User: A lone arginine on a strand stands out in this site, which is otherwise made of loops and helices. The target is a KTSC domain-containing protein from Sutterella, possibly just one domain of it, and the binder is an 88-residue minibinder.

Target sequence: MKRIPIHRGGITSAGYDRTRRWLDVEFDTKRVLRAENVGSEIADRFLHSSAPHEYWKEEIEDVYTVREISAKESDEEKPAAKKSIDDLKRLFGDL

Starting binder: SDDIEELKRLIRNEENDDIQLVLLQLLRVARRLRRSPREPREIARSLVRVIRRFIAMEREMSRRTRVVLRKIIRRAIIRLRRLYAALQ

This is the structural model for those sequences.
Amino acid sequence: MKRIPIHRGGITSAGYDRTRRWLDVEFDTKRVLRAENVGSEIADRFLHSSAPHEYWKEEIEDVYTVREISAKESDEEKPAAKKSIDDLKRLFGDL
Amino acid sequence: SDDIEELKRLIRNEENDDIQLVLLQLLRVARRLRRSPREPREIARSLVRVIRRFIAMEREMSRRTRVVLRKIIRRAIIRLRRLYAALQ
């Protein structure tokens, strides 16, 4: 999955895999957490949030199954600003 | 049992994104009611939206999800009525 840069609220990047329904969040500590079975509308609201860390804590972290993922599991892609914008459009269409 | 934890279990297993949103909206209502809110009017408006969505989507829900949602919605209504009575 491709992650987009966030750089806000202690979050470096985040990405969503619509097929697997995984939301991955990379924190400034370099930890990557994966929330499982996340619907596309919630993922979109998180990715567009003006306060993404607060949204994560209040709406995601204790609702969904969350686990820390290894460097190998997080190795699929690095965020790239322009490409990440295109991937976001594919995830949510004309949202 | 705990309505919040039951809702979380349903959310974790729900494959339909629109049904998952209804469950999440009710979870927010249940959480706000547990905190003994000072302003129940906004919670009541949120619950009305959940009820409308439930009615619109119940045919697409599993029997277990419908039963749990009806139970928790009923409890939320009762608690809101009690909060309104306490405000005079």

How do the two meet?

Model: The structures and binding effects here are all computed, and none is an experimental finding. The binder's first two helices and their connecting loop face the target's arginine, R21, its N37 to R45 stretch and its E58 to T65 stretch. Each variant is compared with the working design, the best so far, which is initially the starting binder.

User: Is the Q20Y variant expected to keep, gain or lose binding?

Model: It is likely to lose a great deal. Binder Q20, on helix 2, hydrogen-bonds to the backbone of target N37 and G39 and rests against Y64. With tyrosine, no reliable bound arrangement emerges. A bulky ring probably cannot reproduce the fit of glutamine's amide against that loop.

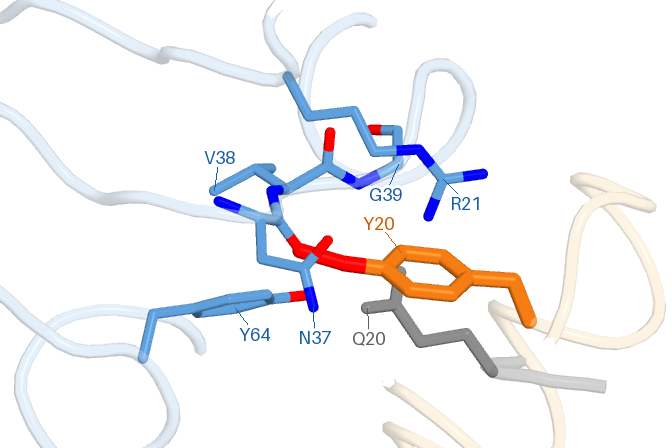
Q20Y near target N37, G39 and Y64, with the old side chain gray, the new one orange and target residues blue. Each close-up shows one of several predicted models, with close polar atoms joined by dashes; some don't hold up in repeat predictions, and the text doesn't count them.

User: Does E15Y with L24D improve binding, or is it a liability?

Model: It is predicted to be a severe liability. Binder E15, in the loop, forms a salt bridge and a backbone hydrogen bond with target R21, while L24 on helix 2 lies against target I42. The variant has no dependable pose. A charge beside hydrophobic I42 may be costly, but the tyrosine could also be responsible.

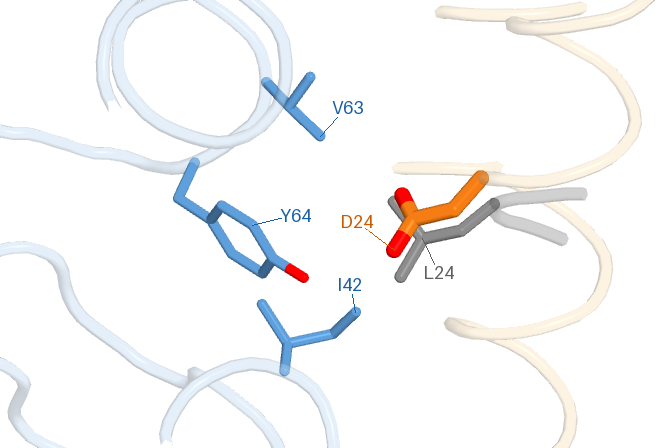
L24D near target I42, V63 and Y64, with the variant laid onto the earlier design's pose.

User: Does E15K with R31H compromise binding relative to the working design?

Model: Yes, heavily, according to the prediction. Binder K15 keeps the backbone bond to target R21 but replaces the salt bridge with a like charge. On helix 2, H31 loses arginine's salt bridge to target D62 and hydrogen bond to the E58 backbone. Either change could contribute.

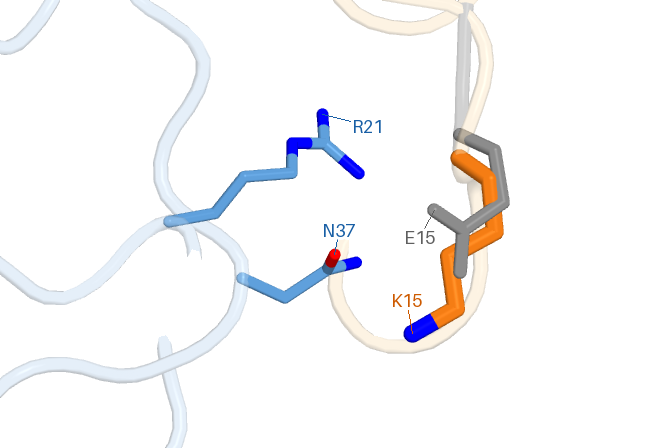
E15K beside target R21 and N37.

User: Compare L27A with the working design: which is predicted to bind more tightly?

Model: Neither; they look about equivalent. Binder L27 on helix 2 touches target V63, which alanine no longer reaches, and the salt bridge from binder R31 to target D62 also goes. Meanwhile binder L24 picks up V63 and L21 meets target R45, which may compensate. The working design keeps leucine.

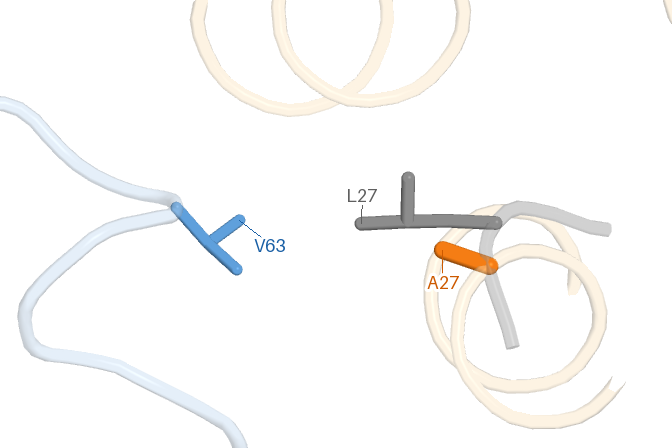
L27A beside target V63.

User: Is L21F with R31K tolerated without loss of affinity?

Model: Yes, predicted affinity is about unchanged, so neither edit is adopted. On helix 2, binder F21 retains leucine's contacts with target E41 and I42 and extends to R45. K31 preserves the salt bridge with target D62, though not the bond to the E58 backbone. Binder E15 also loses its backbone bond to target R21. Gains and losses may cancel.

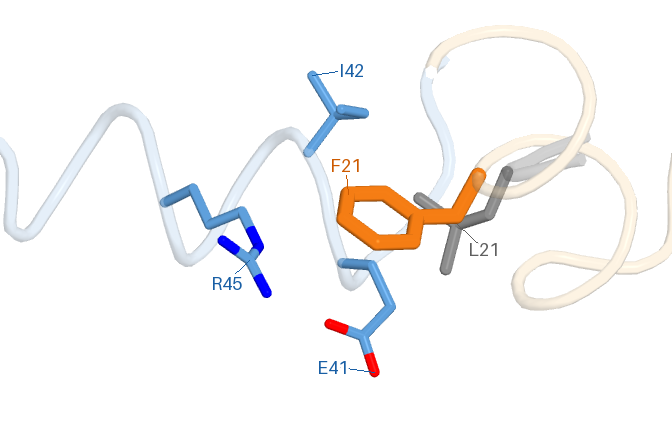
L21F beside target E41, I42 and R45.

User: Summarise the binding consequence of N16L with D17E.

Model: Predicted binding is greatly reduced. Binder position 16, in the loop, has no stable contact with either side chain. D17, at the start of helix 2, lies against target G39, hydrogen-bonds to the side chain and backbone of S40, and forms a salt bridge with R21. The longer glutamate keeps all but the bridge.

The binder also shifts, losing the links from its K8 to the target's D62 backbone, E15's charge to R21, and L27 to V63. Aspartate's length may matter, though N16L could share the blame.

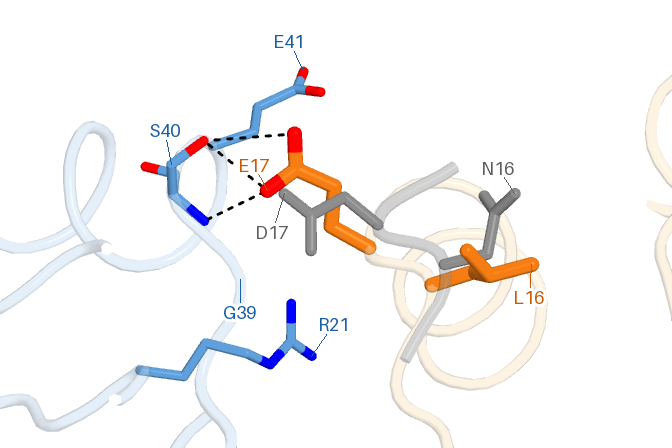
D17E and N16L, with target R21, G39, S40 and E41.

User: Should I11L keep, gain or lose binding?

Model: It is likely to lose much of it. Binder I11 on helix 1 nestles against target V63 and Y64, whereas leucine reaches only V63. Binder E15 also loses its salt bridge to target R21, and L21 its contact with I42. The side chains are equal in size, so isoleucine's branching near the backbone probably supplies the fit.

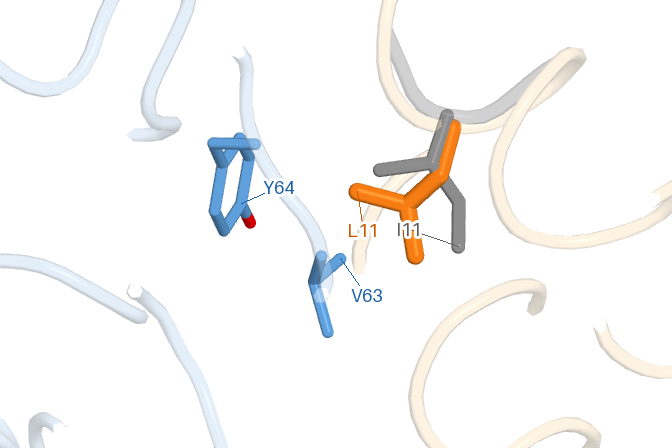
I11L beside target V63 and Y64.

User: Does D17G with L24N help binding, or hurt it?

Model: The pair is predicted to hurt it. Binder G17 only grazes target G39 and E41, giving up aspartate's bonds to R21 and S40. N24 stays against target I42 and adds hydrogen bonds to Y64 and the E59 backbone, while binder L21 gains R45. These additions may fail to repay the loss at 17, but the edits' effects cannot be separated.

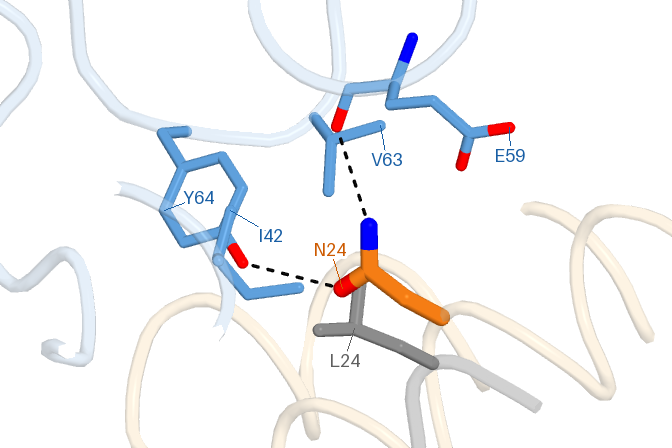
L24N among target I42, E59, V63 and Y64.

User: Does N16E compromise binding?

Model: No, it roughly matches the working design in the prediction, and is not kept. Neither side chain at this binder loop position holds a lasting target contact. Neighbouring E15 loses its salt bridge to target R21, which suggests that this bridge is dispensable.

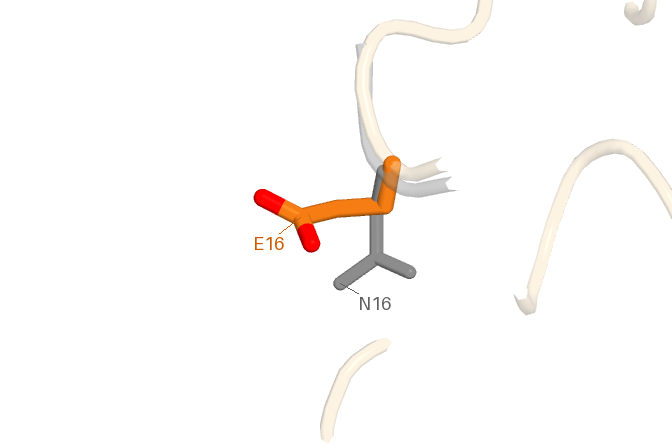
N16E, with no target residue close enough to draw.

User: Which is expected to bind more tightly, the E15Q variant or the working design?

Model: The E15Q variant, which becomes the working design. Binder Q15 keeps the backbone bond to target R21 and trades the salt bridge for a hydrogen bond to target N37. Unlike glutamate, its amide can donate hydrogen bonds as well as accept them, which may suit this spot better than a charge.

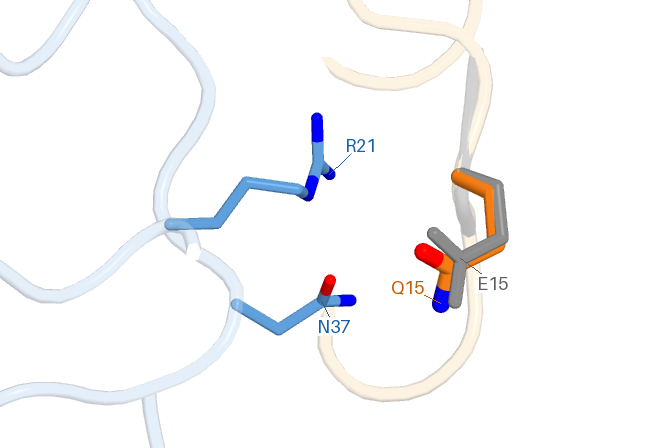
E15Q beside target R21 and N37.

User: Is E14D with D17S tolerated?

Model: No, predicted affinity falls steeply. In the binder loop, D14 preserves the backbone bonds to target R21 and N37. S17 keeps the contacts with target G39 and S40 and touches E41, but cannot form the salt bridge with R21. Binder D18 now sits near the like-charged target E41, and L21 loses touch with that residue.

New contacts from binder Q15 to target R21 and from L24 to E59 apparently do not compensate. The lost charge at 17 is a plausible cause, though E14D may contribute.

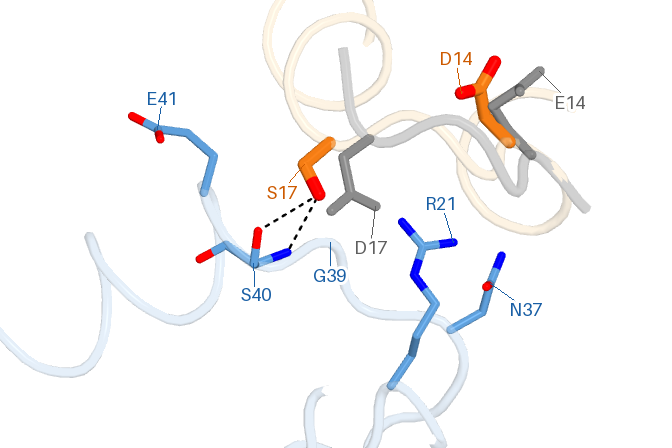
D17S and E14D, with target R21, N37, G39, S40 and E41.

User: What is the binding consequence of K8A?

Model: Reduced binding is predicted. Binder K8 on helix 1 lies along target D62 and V63, with a salt bridge to D62 and a hydrogen bond to its backbone. Alanine merely brushes V63. Binder L24 gains contact with V63, but binder R53 comes near the like-charged target R45. Lysine's reach and charge appear to suit this acidic loop.

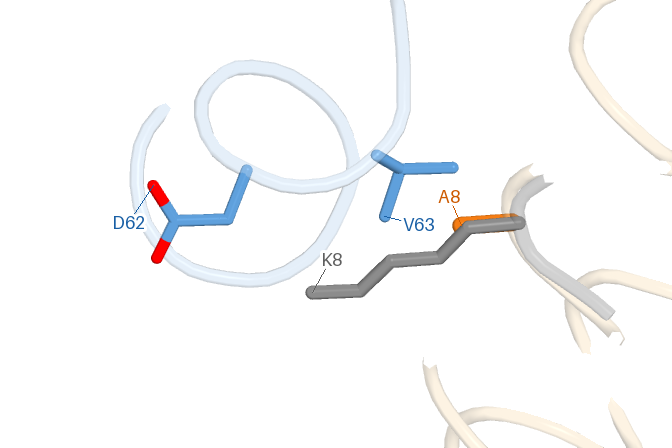
K8A beside target D62 and V63.

User: Is Q20N expected to keep, gain or lose binding?

Model: It is expected to lose heavily. Binder N20 has the same amide on a shorter stem, misses the backbone of target N37 and G39, and only skims Y64. Binder D17 also loses its hold on G39 and the S40 backbone. Together with Q20Y, this suggests that the position needs both the amide and glutamine's reach.

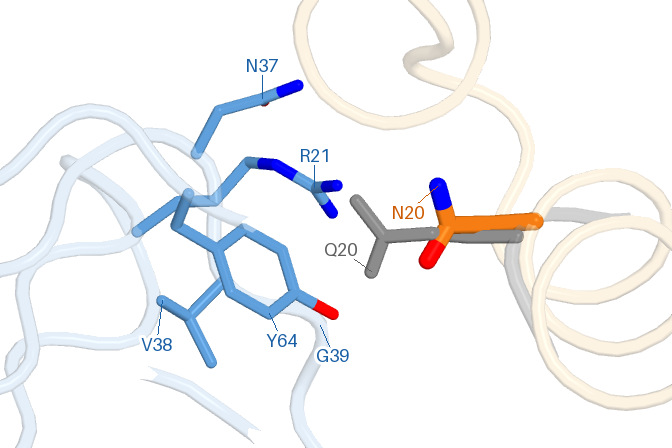
Q20N near target N37, G39 and Y64.

User: Does N13Q with L24V improve binding, or is it a liability?

Model: It improves predicted binding, and both edits join E15Q in the working design. Binder position 13, at the end of helix 1, makes only glancing contact with target N37 before and after. V24 sits against target I42 as leucine does. The contacts do not explain the gain, and neither edit can be credited alone.

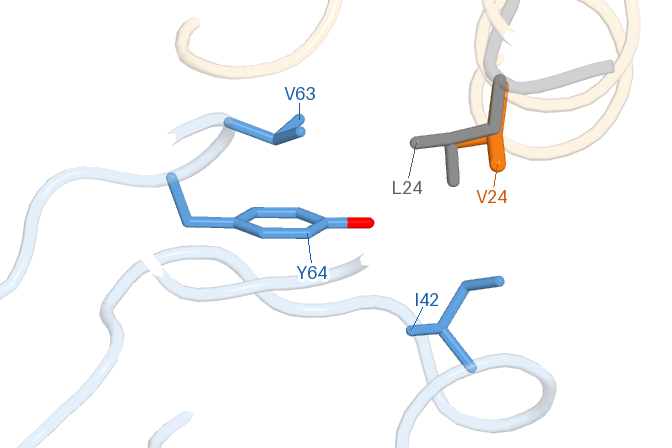
L24V near target I42, V63 and Y64.

User: Does E42R compromise binding relative to the working design?

Model: No, the two are predicted to be about level, and glutamate stays. Binder position 42 is on helix 3 and has no persistent target contact in either form, which probably explains why reversing its charge matters so little.

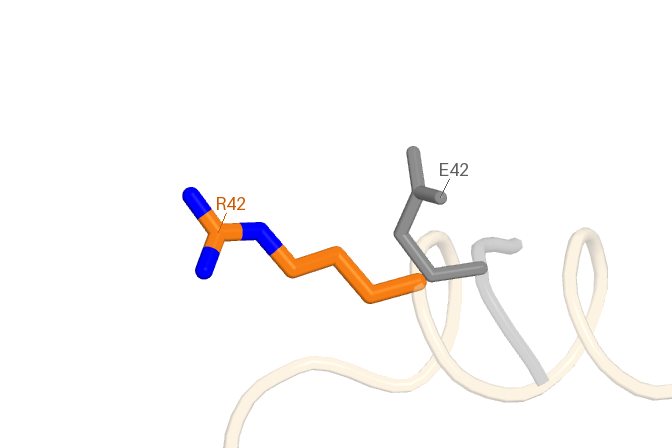
E42R, with no target residue near enough to show.

User: Compare R31L with the working design: which binds more tightly?

Model: The working design does, in the prediction. Leucine at binder position 31 gives up the salt bridge to target D62 and the bond to the E58 backbone, and binder K8 loses its own bridge to D62. With lysine tolerated in an earlier pair, a positive charge seems useful here, although the L27A variant holds level without this bridge.

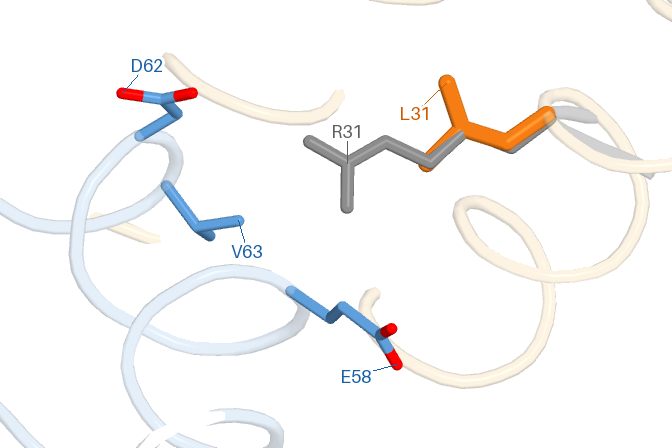
R31L near target E58, D62 and V63.

User: Is N16M with L21F tolerated without loss of affinity?

Model: No, a large loss is predicted. Binder M16 drops asparagine's faint contact with target R21, while F21 again touches target E41, I42 and R45. The pose shifts, and binder K8 loses its bond to the target's D62 backbone.

L21F is tolerated alongside R31K, and the N16L variant also shifts, so a hydrophobic residue at 16 is suspect. That remains an inference, since the partner edits and backgrounds differ.

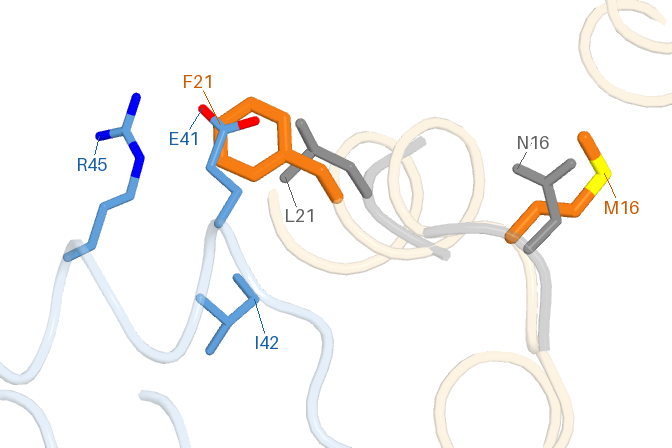
L21F and N16M, with target E41, I42 and R45.

User: Which design comes out best overall?

Model: The one carrying N13Q, E15Q and L24V. It is predicted to bind better than the start, with a confidently modelled interface.

Final binder: SDDIEELKRLIRQEQNDDIQLVLVQLLRVARRLRRSPREPREIARSLVRVIRRFIAMEREMSRRTRVVLRKIIRRAIIRLRRLYAALQ

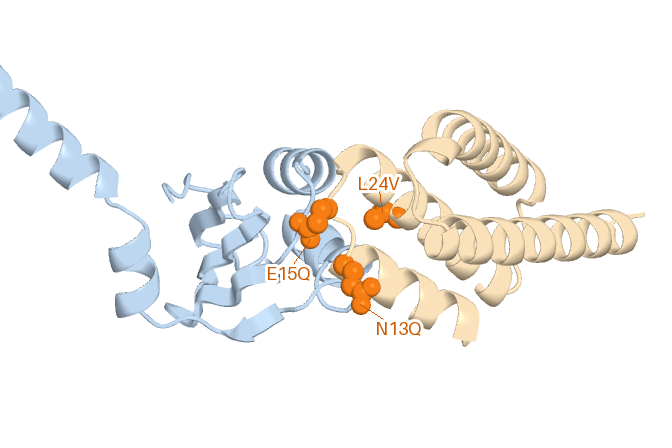
The final complex, with the target pale blue, the binder pale orange and side chains that differ from the start as orange spheres.

User: What does this target want from a binder?

Model: The predictions favor precisely sized polar groups around the target's R21 and N37 to S40. That means glutamine at binder position 20 to reach the loop backbone, and glutamine at 15 to meet N37, with binder residues 12, 14 and 15 adding backbone hydrogen bonds. Aspartate at 17 links R21 and S40, and every variant replacing it fares worse, though each carries another edit.

At the target's V63 and Y64, they favor isoleucine at binder position 11, and against I42, hydrophobic residues such as L21 and V24. The target's acidic E58 to D62 stretch appears to suit long positive side chains at 8 and 31, with binder R28 also pairing with E59. Binder positions 27 and 42 look more forgiving.

The predictions argue against tyrosine or asparagine at 20, leucine at 11, and removing the charge at 8 or 31. With less certainty, they also disfavor hydrophobic residues at 16, lysine or tyrosine at 15, and aspartate at 24.